# Nanobody substitutions against a 2Fe-2S ferredoxin

The target is a 2Fe-2S ferredoxin from Cyanobacteriota: MPEIEGDRTNSDPQPPCILVCQYQSCLRNGAAEVLEAFEAAAVPGITVQASGCQGQCSIGPTVRITPEEIWYCRVKPTDVQLIVEQHLQGGKPVDALLNPRIHVRFYY

The starting nanobody, numbered sequentially along its chain, is: EVQLVESGGGLVQAGGSLRLSCAASGSTSGIYIEGWYRQAPGKQRVVVASIMNYGYAYYSNSVKGRFTISRDNAKNTVYLQMNSLKPEDTAVYYCWLAAKGLKQYWGQGTQVTVSS

Computed backbone of the complex, before any changes:
């Protein structure tokens, strides 16, 4: 299995980045196709990078948006359009895909 | 055209508390997430805590249980209550928010120094 380490671009001020985990079970569950789908979407203003293990592969494929630190789980290639349109363009994270181990509901 | 005004940093002994404030003004209707980042000398800027507009909070593992993020919607102000401070929490703390269209706004930073 190829091991892909995520890369942080320190030459730019905190640019938005989509990190798609390419480790073990994420790859087995289609993470290569998820990465390809984000690359094909070519969203202006955000880059797409492969990442290594981020500790969430048991519910992968894992997609992490930085610097905002929104973590999606069980992402399929068919979910990418929704993430792009609703979250990245529309400013409304996709609740159904949020990693429940990372993001805890808190109501005021 | 969002402006961020930070306050509340300073010097405190280990075990102490500080409360950071970040007031946002201007065109704030598109904001969906606000938070705090910190940068220690020689290190990368990393997330501390964030709060989404509709009720999700995130805490880094290093601050979980000690820090609490909250928001006063009437004042457009986000707070970071920092309890049980440790020397490892010493950093410049930056208020940050993201708005529709991947627009990001950063505060100028406030120094927090925790002495042992």
């Amino acid at each position: 299995m190829p091991e892909i380490e995520g890369d942080r671009t320190n030459s730019d001020p905190q640019p938005p980045c989509i990190l798609v985990c390419q480790y073990q079970s994420c790859l087995r569950n289609g993470a290569a196709e998820v990465l390809e789908a984000f690359e094909a979407a070519a969203v202006p203003g955000i880059t797409v990078q492969a990442s290594g293990c981020q500790g969430q592969c048991s519910i992968g494929p894992t997609v992490r948006i930085t610097p905002e630190e929104i973590w999606y789980c069980r992402v399929k290639p068919t979910d990418v359009q929704l993430i792009v349109e609703q979250h990245l363009q529309g400013g409304k994270p996709v609740d159904a895909l949020l990693n429940p181990r990372i993001h805890v509901r808190f109501y005021y | 055209e969002v402006q961020l005004v930070e306050s509340g940093g300073g010097l405190v002994q280990a075990g102490g508390s500080l409360r950071l404030s970040c007031a946002a003004s201007g065109s704030t209707s598109g904001i969906y997430i606000e938070g705090w980042y910190r940068q220690a000398p020689g290190k990368q800027r990393v997330v501390v805590a964030s709060i989404m507009n509709y009720g999700y909070a995130y805490y880094s593992n290093s601050v979980k249980g000690r820090f609490t993020i909250s928001r006063d919607n009437a004042k457009n102000t986000v707070y970071l209550q920092m309890n049980s401070l440790k020397p490892e929490d010493t950093a410049v703390y930056y208020c940050w928010l993201a708005a529709k269209g991947l627009k990001q706004y950063w505060g100028q930073g406030t120094q927090v120094t925790v002495s042992s």

Every structure and outcome here is computed rather than measured, with each effect resting on a model's assessment of the predicted interface.

## Round 1

Would the Y54→D/L102→F variant outcompete the starting design for the target? No, it is predicted to lose by a wide margin, so the start remains the baseline.

Binder L102, in CDR3, rests against the target's I46 and L88, while Y54, in CDR2, only grazes the target's K92, P93 and D95. The variant cannot be placed reliably on the target. Phenylalanine may be too bulky for the leucine's spot, or aspartate may be repelled by target D95.

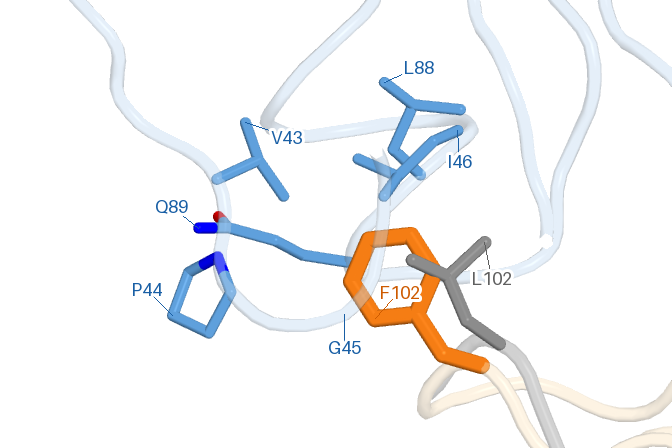
L102→F is overlaid on the earlier pose near target I46 and L88, with the old side chain gray, the new one orange and target residues blue. Each close-up shows one of several predicted models, with close polar atoms joined by dashes; the discussion ignores those that don't recur across predictions.

## Round 2

Does A57→V/K100→R raise predicted binding? It doesn't; it lowers it sharply.

Binder A57, in CDR2, shares a backbone hydrogen bond with target V104, and binder K100, in CDR3, lies against target G90. The new contacts are uncertain. Arginine keeps the positive charge, whereas branched valine might crowd the paired backbones, but either could be responsible.

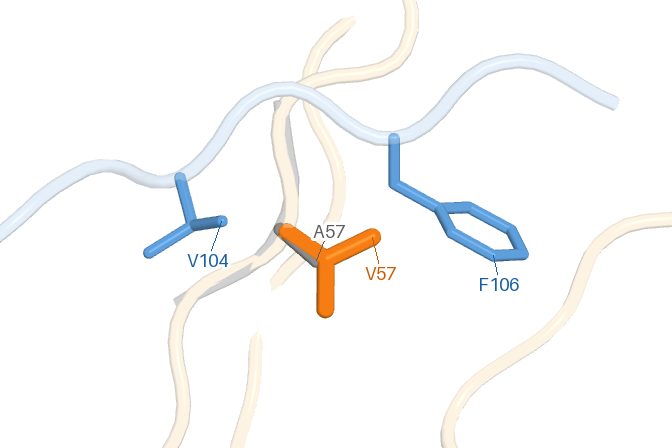
A57→V is laid onto the earlier pose beside target V104 and F106.

## Round 3

Agree or disagree: is I33→R/G55→D a better binder than the baseline? Disagree; it is predicted to bind far worse.

Binder I33, in CDR1, sits against target E68 and I70, and binder G55, in CDR2, pairs its backbone with target F106. No dependable pose emerges for the variant. Exchanging a compact hydrophobic side chain for a long, charged one may spoil the fit at position 33, though the aspartate's share is unknown.

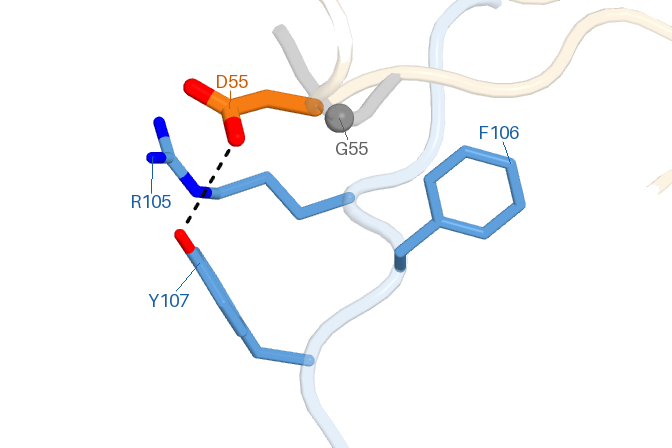
G55→D is shown with target R105, F106 and Y107.

## Round 4

Is the nanobody expected to bind better with M52→Y/A57→K? No, far worse.

Binder M52, in CDR2, nestles among target I70, L98 and H103, while binder A57 bonds to the backbone of target V104. Both substitutions add bulk, and the model finds no convincing placement. A rigid ring may not fit where flexible methionine does, and lysine may disturb the backbone pairing.

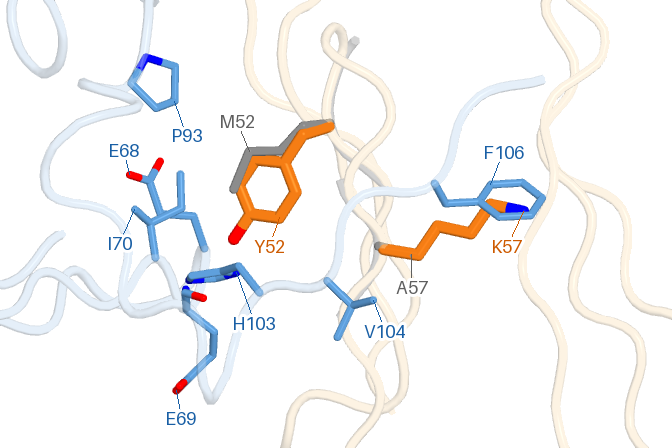
M52→Y/A57→K is overlaid on the earlier pose near target I70, H103, V104 and F106.

## Round 5

Would K100→Q/Q104→V outcompete the baseline? No, the prediction is that it would lose.

In the binder's CDR3, K100 touches target G90 and Q104 touches target P67. The substitutions remove a charge and shorten both side chains, which could loosen these contacts. The variant's pose is too uncertain to confirm that.

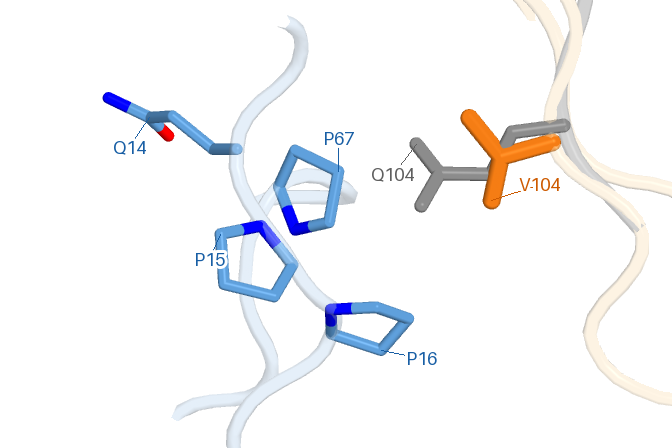
Q104→V appears with target Q14, P15, P16 and P67.

## Round 6

Does G30→S/M52→Y/Q104→E raise binding? It doesn't; modelled binding falls steeply.

Binder G30, in CDR1, has no lasting target contact, whereas M52 meets target I70, L98 and H103, and Q104 meets target P67. The variant has no settled pose. Tyrosine at 52 again accompanies a large loss, which suggests a poor fit without isolating it as the cause.

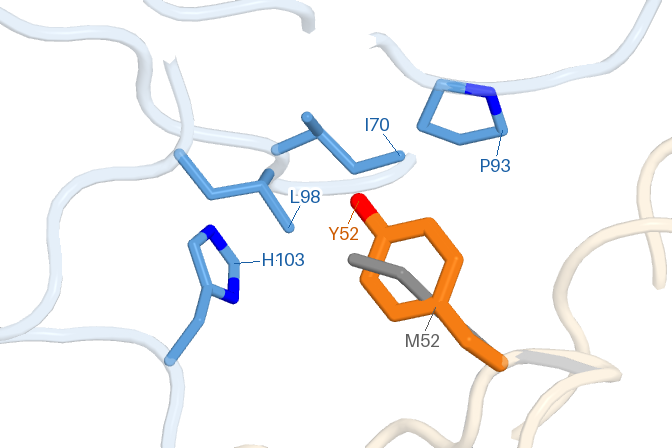
M52→Y is laid onto the earlier pose among target I70, P93, L98 and H103.

## Round 7

Agree or disagree: is G55→E/Y56→V a better binder than the baseline? Agree, it is predicted to bind better, and it becomes the new baseline.

In CDR2, binder E55 keeps glycine's backbone hydrogen bond with target F106. Binder Y56 lies against target L98, H103, V104 and R105 and hydrogen-bonds to that arginine; the smaller valine retains only the packing against H103 and R105. Binder M52 also loses touch with target H103.

These thinner contacts do not explain the gain. One possibility is that glutamate's negative charge suits the neighborhood of target R105.

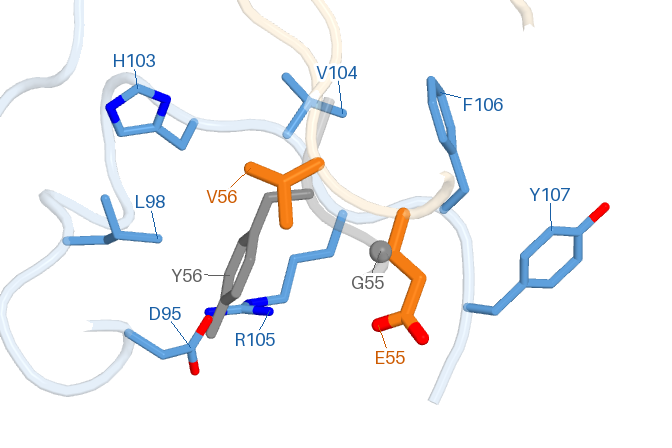
G55→E/Y56→V is shown with target L98, H103, V104, R105 and F106.

## Round 8

Does the nanobody bind better with Y32→N/A57→T? No, it is computed to bind far worse.

Binder Y32, in CDR1, hydrogen-bonds to target E68 and also lies against target H87, G91 and P93. Binder A57 pairs with the backbone of target V104 and touches target F106. With no trustworthy new pose, either the loss of the aromatic ring or crowding by branched threonine could account for the drop.

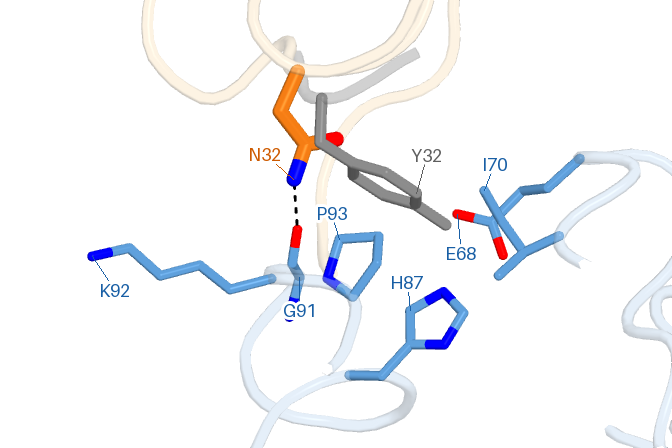
Y32→N appears beside target E68, H87, G91, K92 and P93.

## Round 9

Would Y32→N/V56→Y outcompete the baseline? Yes, it is predicted to win, so N32 and the restored Y56 are carried forward alongside E55.

Binder N32 gives up tyrosine's contacts and rests against target K92. Binder Y56 keeps valine's contacts with target H103 and R105, adds target D95 and L98, and regains the hydrogen bond to R105. Elsewhere, binder I33 trades target E68 for P93, binder M52 trades target L98 for H103, and binder N53 gains target K92. A backbone hydrogen bond between binder R45 and target Q14 disappears.

The broader reach of Y56 may drive the gain. Since N32 is acceptable here, threonine at 57 looks the likelier problem in round 8, although position 56 also differs.

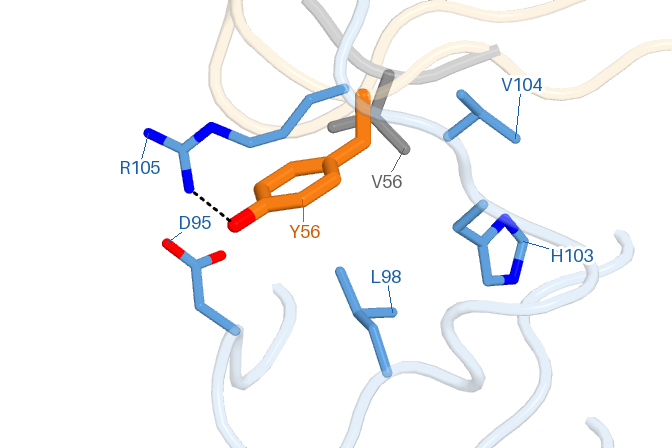
V56→Y is shown among target D95, L98, H103, V104 and R105.

## Round 10

Does N32→W/Y58→N raise predicted binding? It doesn't; it lowers it greatly.

Binder N32 touches target K92, and Y58, in CDR2, spreads across target E69, I102 and H103. Where the replacements would sit is unclear. Asparagine probably cannot cover the surface that the ring at 58 does, and tryptophan may be too large at 32, even though tyrosine fits there.

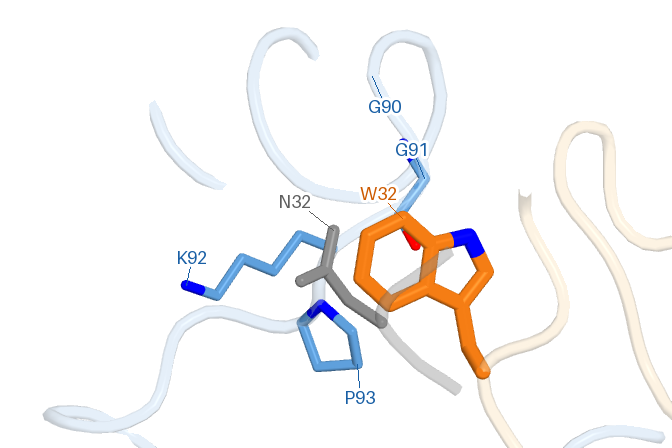
N32→W appears with target G90, G91, K92 and P93.

## Round 11

Agree or disagree: is Y56→S/L102→A a better binder than the baseline? Disagree; it is expected to bind much worse.

Binder Y56 covers target D95, L98, H103 and R105, while binder L102 fits against target G45, I46 and L88. The variant finds no reliable position. Trimming both side chains plausibly removes buried surface from two separate patches at once.

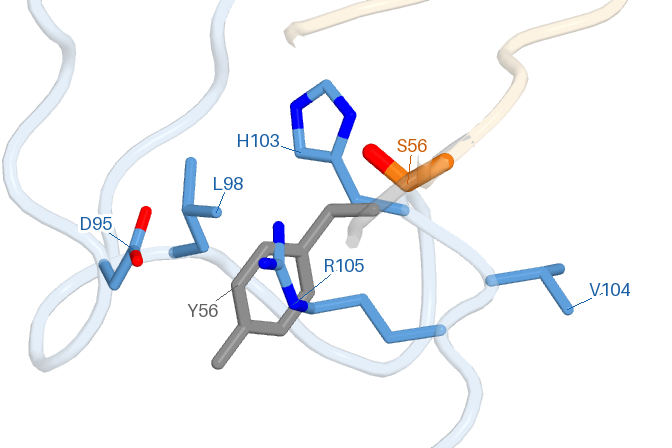
Y56→S is shown beside target D95, L98, H103 and R105.

## Round 12

Is the nanobody predicted to bind better with E55→P/A98→P? No, far worse.

In this baseline, binder E55 forms a salt bridge with target R105 and a backbone hydrogen bond with target F106, despite lying near the like charge of target D95. Binder A98, in CDR3, just brushes target E68. The new pose is unresolved. Proline lacks both the charge and a backbone NH, so it could break the interactions at 55, and its rigidity could distort either loop.

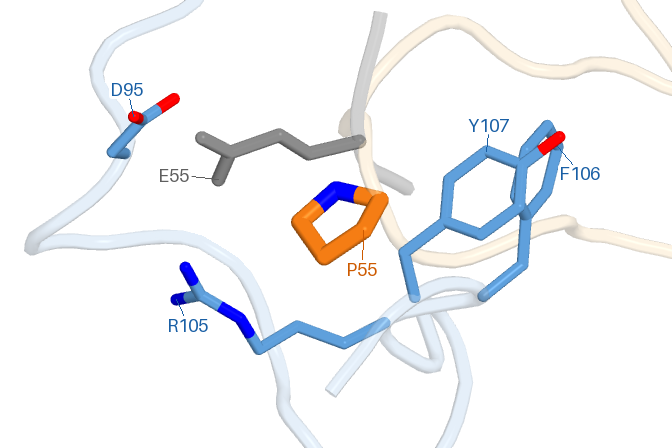
E55→P is overlaid on the earlier pose near target D95, R105 and F106.

## Round 13

Would I51→V/Y54→F/G101→K outcompete the baseline? Yes, by the prediction it would, and all three substitutions join the baseline.

In CDR2, shortening binder I51 removes its contact with target F106, and neither ring at 54 touches the target steadily. In CDR3, K101 keeps glycine's backbone hydrogen bond with target Q89. Binder N53 loses its contact with target K92.

The contacts offer no clear reason for the improvement. Replacing glycine might steady CDR3, but no single substitution can be credited.

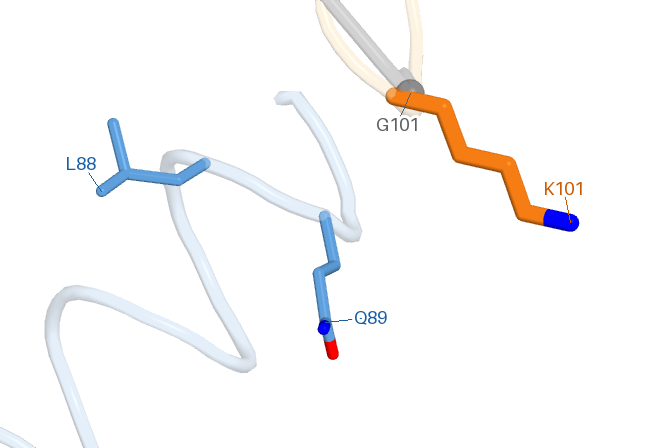
G101→K appears next to target L88 and Q89.

## Round 14

Does G30→H/Y56→R/Y58→H raise binding? It doesn't; computed binding drops a long way.

Binder G30 only skims target G91, but Y56 lies on target D95, L98 and H103, and Y58 on target E69, I102 and H103. The variant's placement is uncertain. Charged arginine and the smaller histidine may be poor substitutes on this partly hydrophobic surface, and the arginine could also be repelled by target R105.

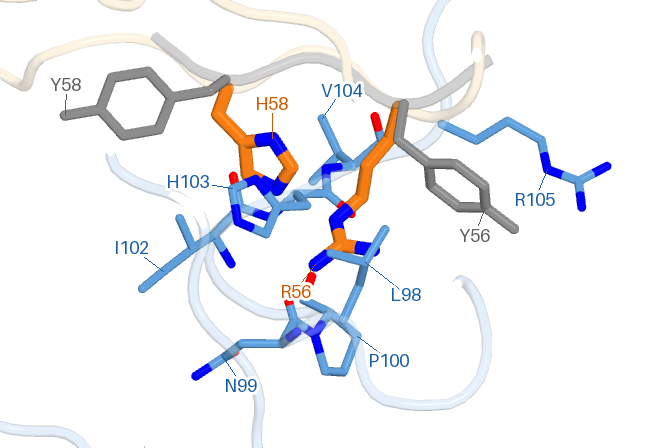
Y56→R/Y58→H is laid onto the earlier pose near target L98, I102, H103 and R105.

## Round 15

Agree or disagree: is I33→R/K100→G a better binder than the baseline? Disagree; its predicted binding is far weaker.

Binder R33 keeps isoleucine's contact with target P93 and loses target I70, while gaining a salt bridge with target E68 and a hydrogen bond to the backbone of target G91. Where binder K100 rests on target G90, glycine merely grazes G90 and G91.

Elsewhere, binder E34 and V51 reach target Y108, and binder M52 regains target L98. However, binder N32 leaves target K92, and binder N53 and K101 lose their hydrogen bonds to the backbones of target P93 and Q89, respectively. The new salt bridge and other gains apparently cannot repay these losses.

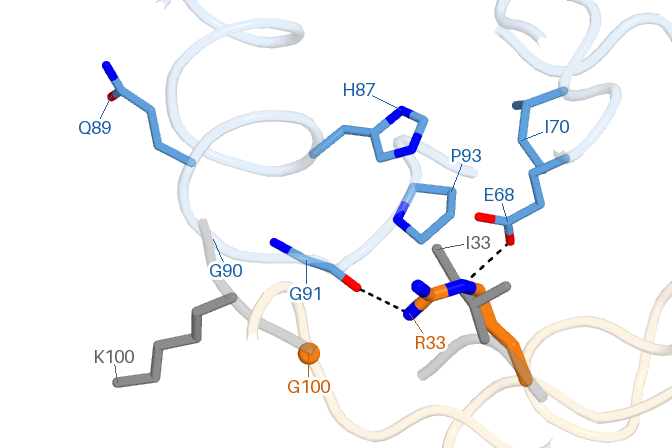
I33→R/K100→G is shown with target E68, I70, G90, G91 and P93.

## Round 16

Does the nanobody bind better with N53→Y/Y58→S? No, it is modelled as far worse.

Binder N53, in CDR2, hydrogen-bonds to target D95 and the backbone of target P93, while binder Y58 covers target E69, I102 and H103. No firm pose is found for the variant. Tyrosine is probably too long to reproduce asparagine's bonds, and serine too small to replace the ring at 58.

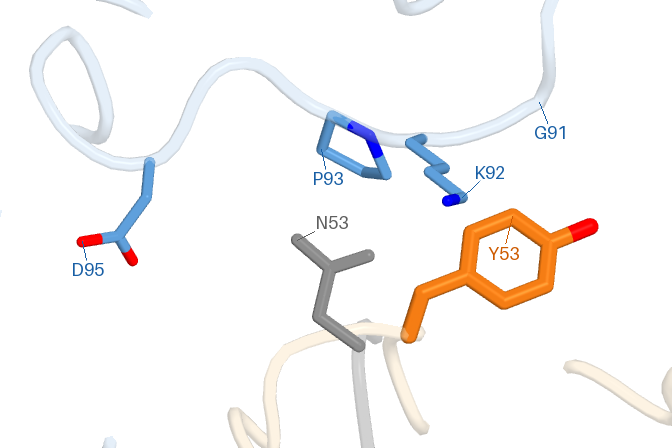
N53→Y appears with target G91, K92, P93 and D95.

## Which design comes out best?

The round 13 design does, with predicted binding far better than the start and a confidently modelled interface. It carries Y32→N/I51→V/Y54→F/G55→E/G101→K.

Its sequence is: EVQLVESGGGLVQAGGSLRLSCAASGSTSGINIEGWYRQAPGKQRVVVASVMNFEYAYYSNSVKGRFTISRDNAKNTVYLQMNSLKPEDTAVYYCWLAAKKLKQYWGQGTQVTVSS

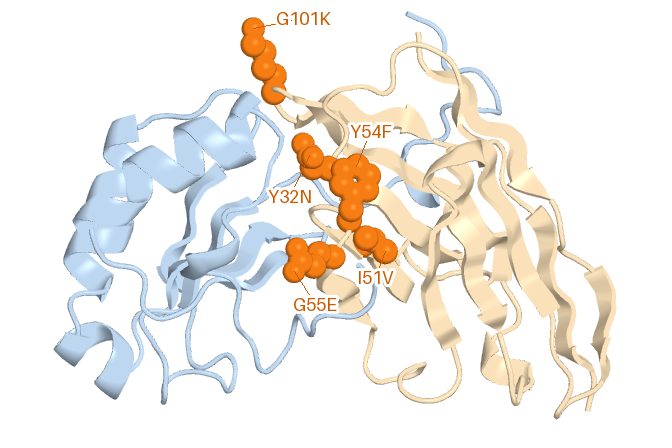
The whole final complex shows the target in pale blue and the binder in pale orange, with side chains that differ from the start as orange spheres.

## What does this target want from a binder?

The predictions favor a CDR2 that pairs its backbone with the target's C-terminal stretch, through binder 55 with target F106 and binder 57 with target V104. Glutamate suits 55, where it can reach target R105, and alanine suits 57. Around them, the favored binder residues are tyrosines at 56 and 58 to cover target L98, I102 and H103, flexible methionine at 52, and hydrogen-bonding asparagine at 53.

In CDR1, they favor hydrophobic I33 against target I70 and P93, with room for a small polar residue at 32. In CDR3, they favor K100 against target G90, a backbone bond from 101 to target Q89, and L102 against target I46 and L88.

Because the substitutions come in groups, the cautions for single binder positions are inferences. The predictions argue against larger side chains at 57, tyrosine at 52, arginine at 33, prolines at 55 and 98, and replacing Y58, K100 or L102. Serine and arginine at 56 also accompany large losses, although valine is tolerated there.